Client: What surface does this binder cover?

Consultant: A mostly helical patch of 7-cyano-7-deazaguanine synthase from unclassified Cyanobacteriota, with nonpolar side chains bordered by polar loops. All structures and binding effects here are computed, and none is measured.

Client: The target reads: MMMSVRKKAVSLLSAGLDSTMALALAVHQDTLDVVLALTVDYGQRAAGQEICHARAIAAHYEVPHRVVELPWFADLLPEAFKATDGEAEPHWGAADQQSDTFFEAQPVWVPNRNGVLLNVAAAYAEASGAEVVLFGGNAEEAQRFPDNTEAFQQAINHSLSYSTQTHVTVHCPVQQMTKADMIAMAKGLEALGESVPLASVWSCYGDGPKPCGHCPSCVRLKNALTDQAHALAGSMFAGCSA

The starting 66-residue minibinder reads: NEEFEELEEEIKEALENKDYEELFKVMEDFKEELEEIEDDEEDEEEAEEYKERFLEILREYLNSQQ

Backbone model:
């Protein structure tokens, strides 16, 4: 019985597809013991929904869940992502009905977000004796967001070799997957009796009762679900028939 | 079972090549073969053994990516 000691891992869990699937794959790694899932409230509009859905996802895998609040970060957010005090939701292009206008007018870049969030998770990992941070970084997102690249992961791990005494490392189980690949993997796991809580995913930038179906994140998820003929394409989003 | 052994090798190859489109196709075929066993033979233990072998293949692949 020469079993390796499992490394403790902290999941950076935002309830989006990418972070959900990173956790789902990591629980199948018998070299890892996922001991904590963290959701960060940095003042984003979707924070309440992300927390609620991440709690459900973590509970599905029997992983303890914590919320970390970074209220100082809220002032740095682009207007589209800020929590509102009753103002109308941002226009992602739907109000204009023109095909070419709102990508340029609605910046989606959150300043240094993954740099901040990964170091927050690494601090929790170091303090709790965990050696790994799970991150949903992937090549599809890396086409638009350089903080999802493998090069960024390597750079942050190099930095953590200096800034953590335990040499915490970031691990990205979905690095080589598209969203369609992640959905296909989830379907395969379900066929083999391993439930994946895709219905609990929250990728929407908004804070309504259901994912809005029209923000850039919802469009990407809906397209991937449709591509994989997943039943959630017809039921997950606001305005789907009952 | 020769059909499951072939599918297992195809899964290993797709994973090694990071060919997730092929992996999805093979997983669909695997699911279909499992459903045929459950319908025709009433041997839930055999189907469970094939599911566990697939999970072992996935586990070995994921462990190698660390």
């Amino acid at each position: 019985m020469m079993m390796s000691v499992r490394k403790k891992a902290v999941s950076l869990l935002s309830a989006g597809l990418d972070s959900t699937m990173a956790l789902a794959l990591a629980v199948h790694q018998d070299t890892l013991d996922v001991v904590l899932a963290l959701t960060v409230d940095y003042g984003q509009r979707a924070a309440g929904q992300e927390i609620c859905h991440a709690r459900a996802i973590a509970a599905h895998y029997e992983v303890p869940h914590r919320v970390v609040e970074l209220p100082w970060f809220a002032d740095l957010l682009p207007e589209a992502f800020k929590a509102t005090d009753g103002e109308a939701e941002p226009h992602w292009g739907a109000a204009d009905q023109q095909s070419d206008t709102f990508f340029e007018a609605q910046p989606v870049w959150v300043p240094n977000r993954n740099g901040v969030l990964l170091n927050v998770a690494a601090a929790y990992a170091e303090a709790s004796g965990a050696e790994v941070v799970l991150f949903g970084g992937n090549a599809e997102e890396a086409q638009r967001f350089p903080d999802n690249t493998e090069a960024f992961q390597q750079a942050i791990n190099h930095s953590l070799s200096y800034s953590t005494q335990t040499h915490v490392t970031v691990h990205c189980p979905v690095q080589q997957m598209t969203k369609a690949d992640m959905i296909a993997m989830a379907k395969g796991l379900e066929a083999l009796g391993e439930s994946v809580p895709l219905a609990s995913v929250w990728s929407c930038y908004g804070d309504g009762p259901k994912p809005c179906g029209h923000c850039p994140s919802c469009v990407r998820l809906k397209n991937a679900l449709t591509d994989q003929a997943h039943a959630l394409a017809g039921s997950m989003f606001a305005g789907c028939s009952a | 079972n020769e059909e499951f052994e072939e599918l297992e090798e195809e899964i290993k190859e797709a994973l090694e090549n990071k060919d997730y489109e092929e992996l999805f196709k093979v997983m669909e075929d695997f699911k279909e073969e499992l459903e045929e066993i459950e319908d025709d033979e009433e041997d839930e233990e055999e189907a469970e053994e094939y599911k566990e072998r697939f999970l072992e293949i996935l586990r070995e692949y994921l462990n190698s990516q660390q």

The first variant swaps Glu21Ile and Gln66Met. Binder Glu21 grazes target Asp181, and Gln66 hydrogen-bonds to target Thr31. What happens?

Consultant: It is expected to be a stronger binder and becomes the best design so far. Met66 rests against target Leu32 and His171, Ile21 stays peripheral, and binder Met27 reaches target Leu192. Added nonpolar packing may explain the gain.

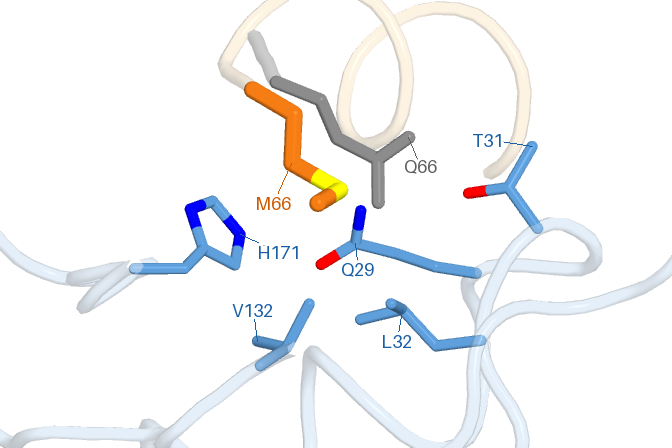
Gln66Met near target Thr31, Leu32 and His171, with the old side chain gray, the new one orange and target residues blue. Dashes in these pictures mark polar contacts in a single prediction; the text counts only contacts that most of the models share.

Client: What about Tyr20Ser with Gln65Met? Tyr20 lies against target Met177, Asp181 and Met185, while Gln65 skims target His171.

Consultant: A weaker binder is expected. Met65 meets target Pro173, but Ser20 hardly reaches the surface, and several other contacts disappear. Serine is probably too small to replace the ring.

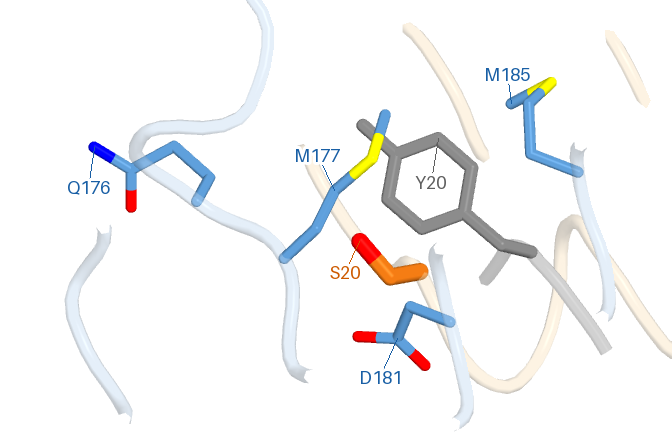
Tyr20Ser beside target Met177, Asp181 and Met185.

Client: And Lys18Arg with Leu62Glu? Lys18 hydrogen-bonds to target Gln176. Leu62 touches target Leu25 and Gln29, bonding to the latter through its backbone.

Consultant: That pair is predicted to bind more weakly. Arg18 keeps the contact without the bond. Glu62 hydrogen-bonds to target His171 but loses Leu25 and the backbone bond, suggesting that charge substitutes poorly for leucine here.

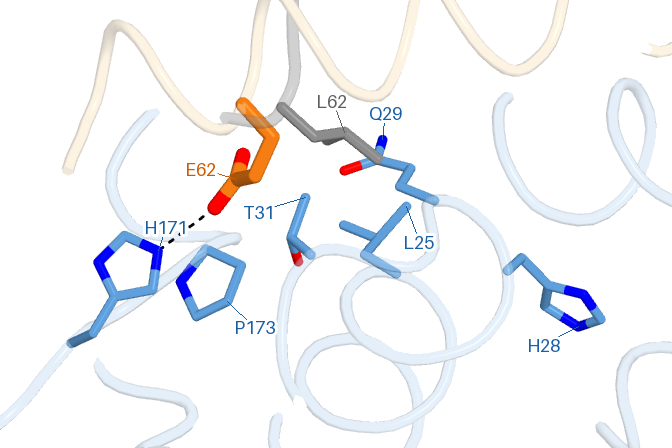
Leu62Glu among target Leu25, Gln29 and His171.

Client: Suppose we swap Ile21Leu and Lys51Leu? Ile21 brushes target Ala180, Asp181, Ala184 and Gln228, and Lys51 brushes target Leu192.

Consultant: Expect a much weaker binder. Both leucines keep the same faint contacts, which leaves the drop unexplained.

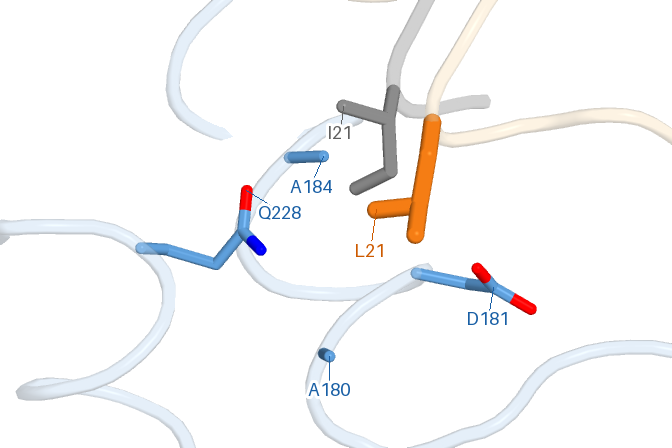
Ile21Leu near target Ala180, Asp181, Ala184 and Gln228.

Client: How does Leu62Pro fare, replacing the leucine against target Leu25 and Gln29?

Consultant: Predicted binding is far weaker, and the binder cannot be reliably placed. Proline lacks a backbone amide hydrogen and probably disrupts the binder's third helix.

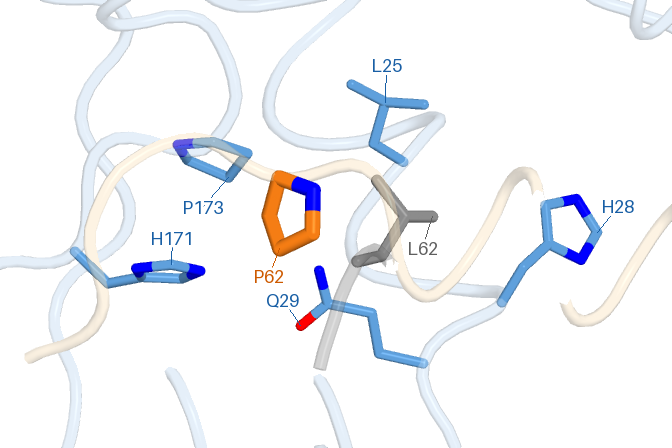
Leu62Pro beside target Leu25 and Gln29.

Client: Take Leu23Gln, Phe24Tyr and Leu34Phe. Leu23 contacts target Met185, Phe24 covers target Ala184 and Lys187, and Leu34 grazes target Leu192.

Consultant: This variant is expected to be a weaker binder. Tyr24 keeps both partners, but Gln23 makes only glancing contact and Phe34 none that lasts. A polar side chain beside the target methionine may contribute.

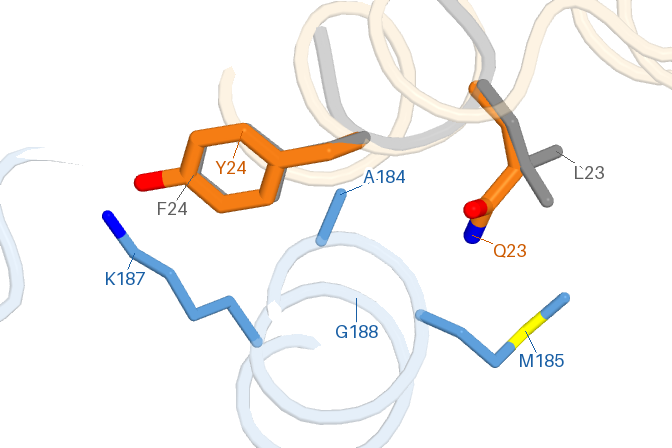
Phe24Tyr and Leu23Gln near target Ala184, Met185 and Lys187.

Client: What of Phe24Val with Lys51Met, replacing the ring on target Ala184 and Lys187 and the lysine near target Leu192?

Consultant: A much weaker binder is predicted, with no dependable bound arrangement. There are no contacts to show which swap is responsible.

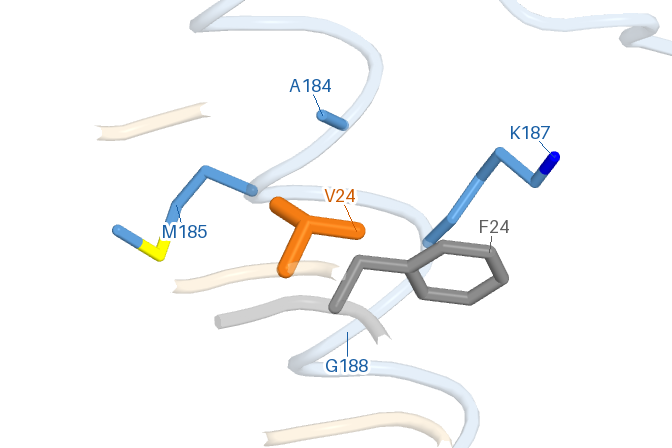
Phe24Val near target Ala184, Met185 and Lys187.

Client: And Phe24Leu, at that same ring, with Gln65Asn, where glutamine skims target His171?

Consultant: Expected binding is about unchanged, so neither swap is kept. Leu24 still covers target Ala184 and Lys187, and Asn65 remains marginal. Position 24 apparently need not be aromatic.

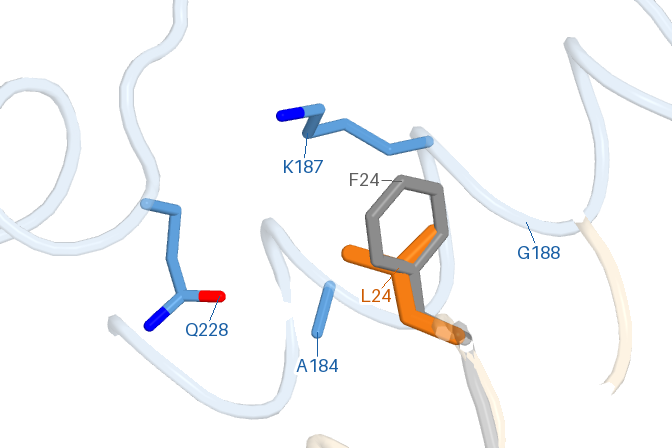
Phe24Leu beside target Ala184 and Lys187.

Client: What if Phe24Val comes with Lys18Arg, changing that ring and the lysine bonded to target Gln176?

Consultant: It should bind about as well, by prediction, and is not adopted. Arg18 still touches target Gln176, Val24 reaches only target Ala184, and some contacts with target Asp30 and Ala191 vanish. Valine seems tolerable, casting suspicion on Lys51Met in the earlier pairing.

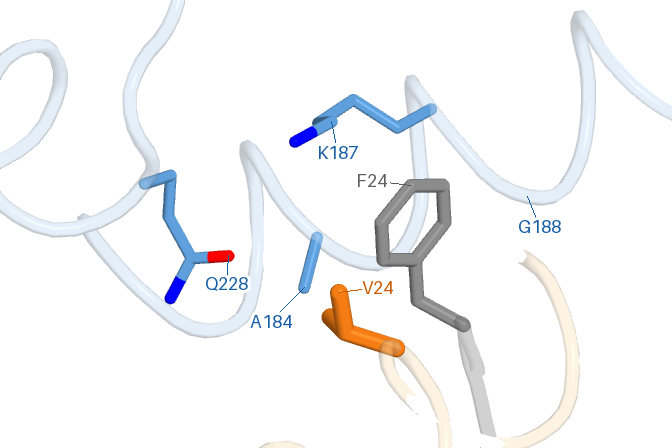
Phe24Val near target Ala184, Lys187 and Gln228.

Client: Consider Tyr20Phe alone, at the ring against target Met177, Asp181 and Met185.

Consultant: This is expected to be a stronger binder, and the swap joins the best design so far. Phe20 keeps the same partners. Only the hydroxyl is gone, so a fully nonpolar ring probably suits the methionines better.

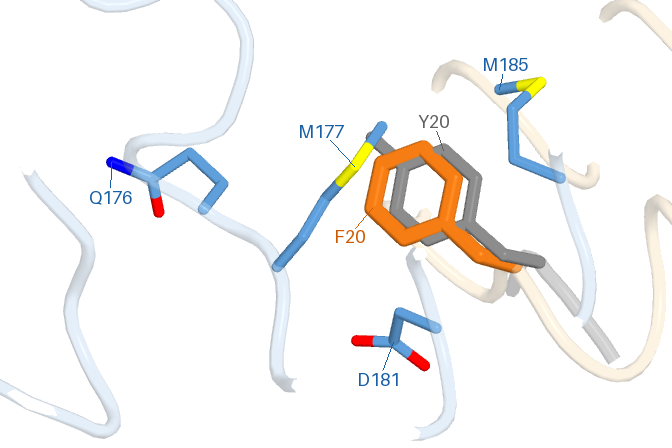
Tyr20Phe against target Met177, Asp181 and Met185.

Client: How about Phe20His, Phe24Met and Leu55Val? Phe20 occupies that site, Phe24 covers target Ala184, Lys187 and Gly188, and Leu55 meets target Glu194.

Consultant: The prediction is a far weaker binder with no trustworthy placement. Polar histidine may suit the methionines poorly, though any of these swaps could contribute.

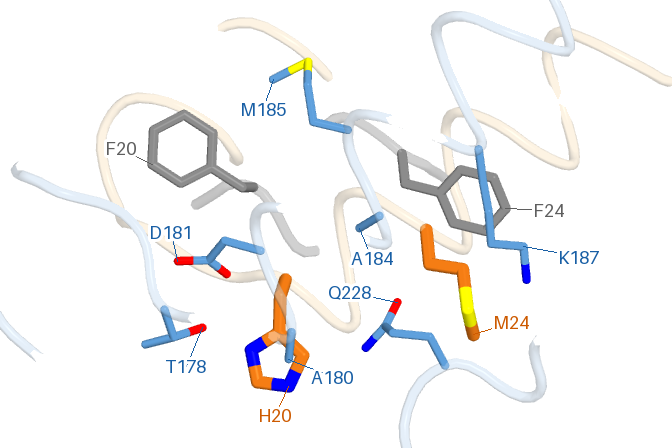
Phe20His and Phe24Met near target Asp181, Ala184, Met185 and Lys187.

Client: And Ile21Phe with Lys51Leu? Ile21 remains at the fringe around target Ala184. Lys51 now hydrogen-bonds to the backbone of target Leu192 and forms a salt bridge with target Glu194.

Consultant: Much weaker binding is expected. Phe21 merely brushes target Gln228, while Leu51 touches target Leu192 but cannot make either polar link. That loss is plausible as a cause, although the earlier Lys51Leu variant also suffers with no such links to lose.

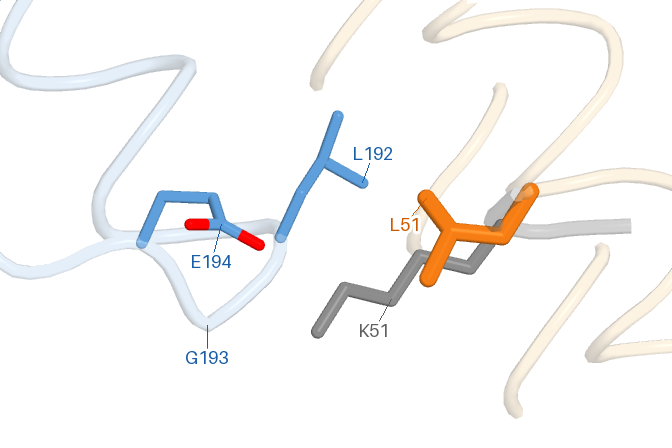
Lys51Leu beside target Leu192 and Glu194.

Client: What do Glu28Ile and Asn63Asp do? Glu28 has no stable partner, and Asn63 hydrogen-bonds to target Asp30 and Thr31.

Consultant: Together they are expected to make a stronger binder, and both carry forward. Ile28 grazes target Ala191. Asp63 nestles against target Gln29 and Thr31 and hydrogen-bonds to both, perhaps outweighing repulsion from target Asp30.

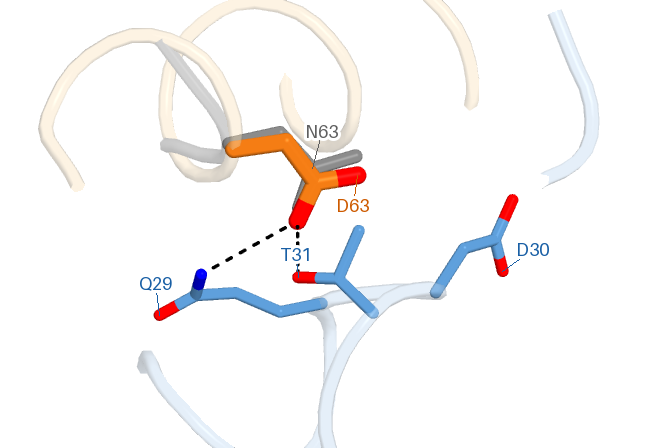
Asn63Asp beside target Gln29, Asp30 and Thr31.

Client: Then Glu10Gln, Leu23Ala and Lys51Arg? Glu10 makes no lasting contact, Leu23 touches target Met185, and Lys51 links target Leu192 and Glu194.

Consultant: A stronger binder is expected, making this the best design so far. Arg51 keeps both links, and Gln10 stays uninvolved. Ala23 recedes from target Met185 as binder Met27 meets it, and binder Phe30 and Leu55 gain contact with target Leu192. Repacking may help, but no swap is isolated.

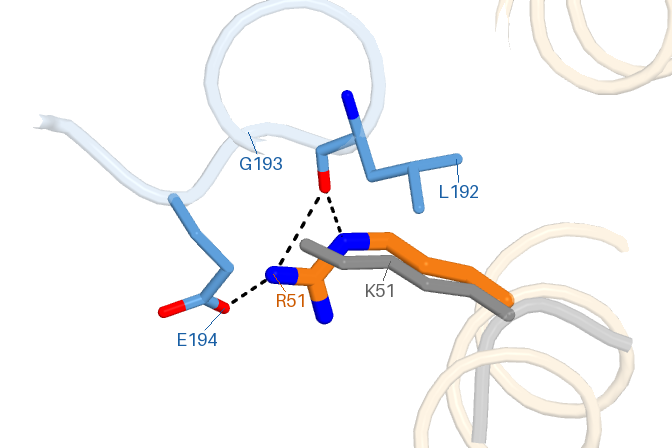
Lys51Arg beside target Leu192 and Glu194.

Client: What about Phe30Ile, Lys31Gln and Arg51Glu? Phe30 leans on target Leu192 and Lys31 on target Ala191, while Arg51 holds those polar links.

Consultant: That variant is expected to be a far weaker binder. Gln31 keeps its partner, Ile30 loses contact, and Glu51 touches target Leu192 without either link. The binder shifts, drawing Phe20 off target Met177 and Asp181. Repulsion between Glu51 and target Glu194 may contribute.

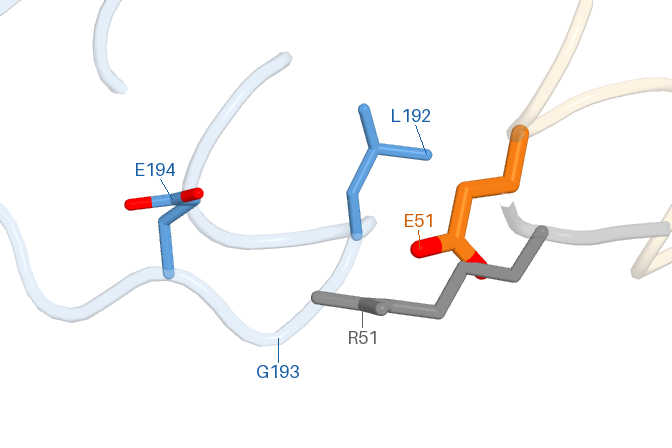
Arg51Glu beside target Leu192 and Glu194.

Client: Which design is best overall?

Consultant: The one carrying Glu10Gln, Tyr20Phe, Glu21Ile, Leu23Ala, Glu28Ile, Lys51Arg, Asn63Asp and Gln66Met. It is expected to be a much stronger binder than the start, with a confidently predicted interface.

Its sequence is: NEEFEELEEQIKEALENKDFIEAFKVMIDFKEELEEIEDDEEDEEEAEEYRERFLEILREYLDSQM

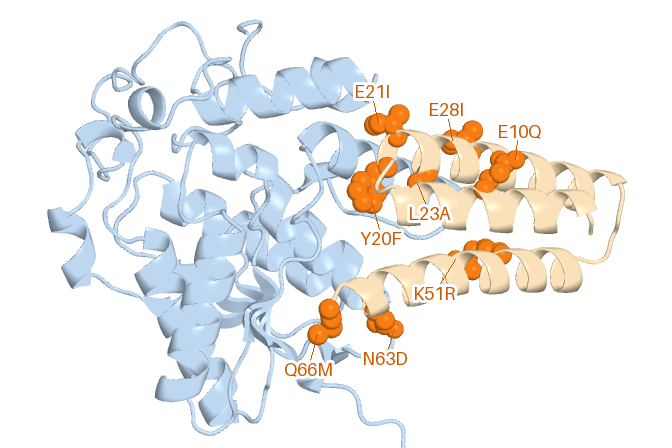
The final complex, target pale blue and binder pale orange, with side chains changed from the start as orange spheres.

Client: So what does this target want?

Consultant: The predictions favor a nonpolar center: binder Phe20 against target Met177 and Met185, a hydrophobic residue at 24 over target Ala184, and binder Met27, Phe30, Phe54 and Leu55 around target Leu192. At the edges they favor a positive residue at 51 facing target Glu194, leucine at 62 by target Leu25, a hydrogen-bonding residue at 63 by target Thr31, and methionine at 66 by target Leu32.

They disfavor proline at 62. On the less direct evidence of combined swaps, they also argue against glutamate there, serine or histidine at 20, and losing the positive charge at 51.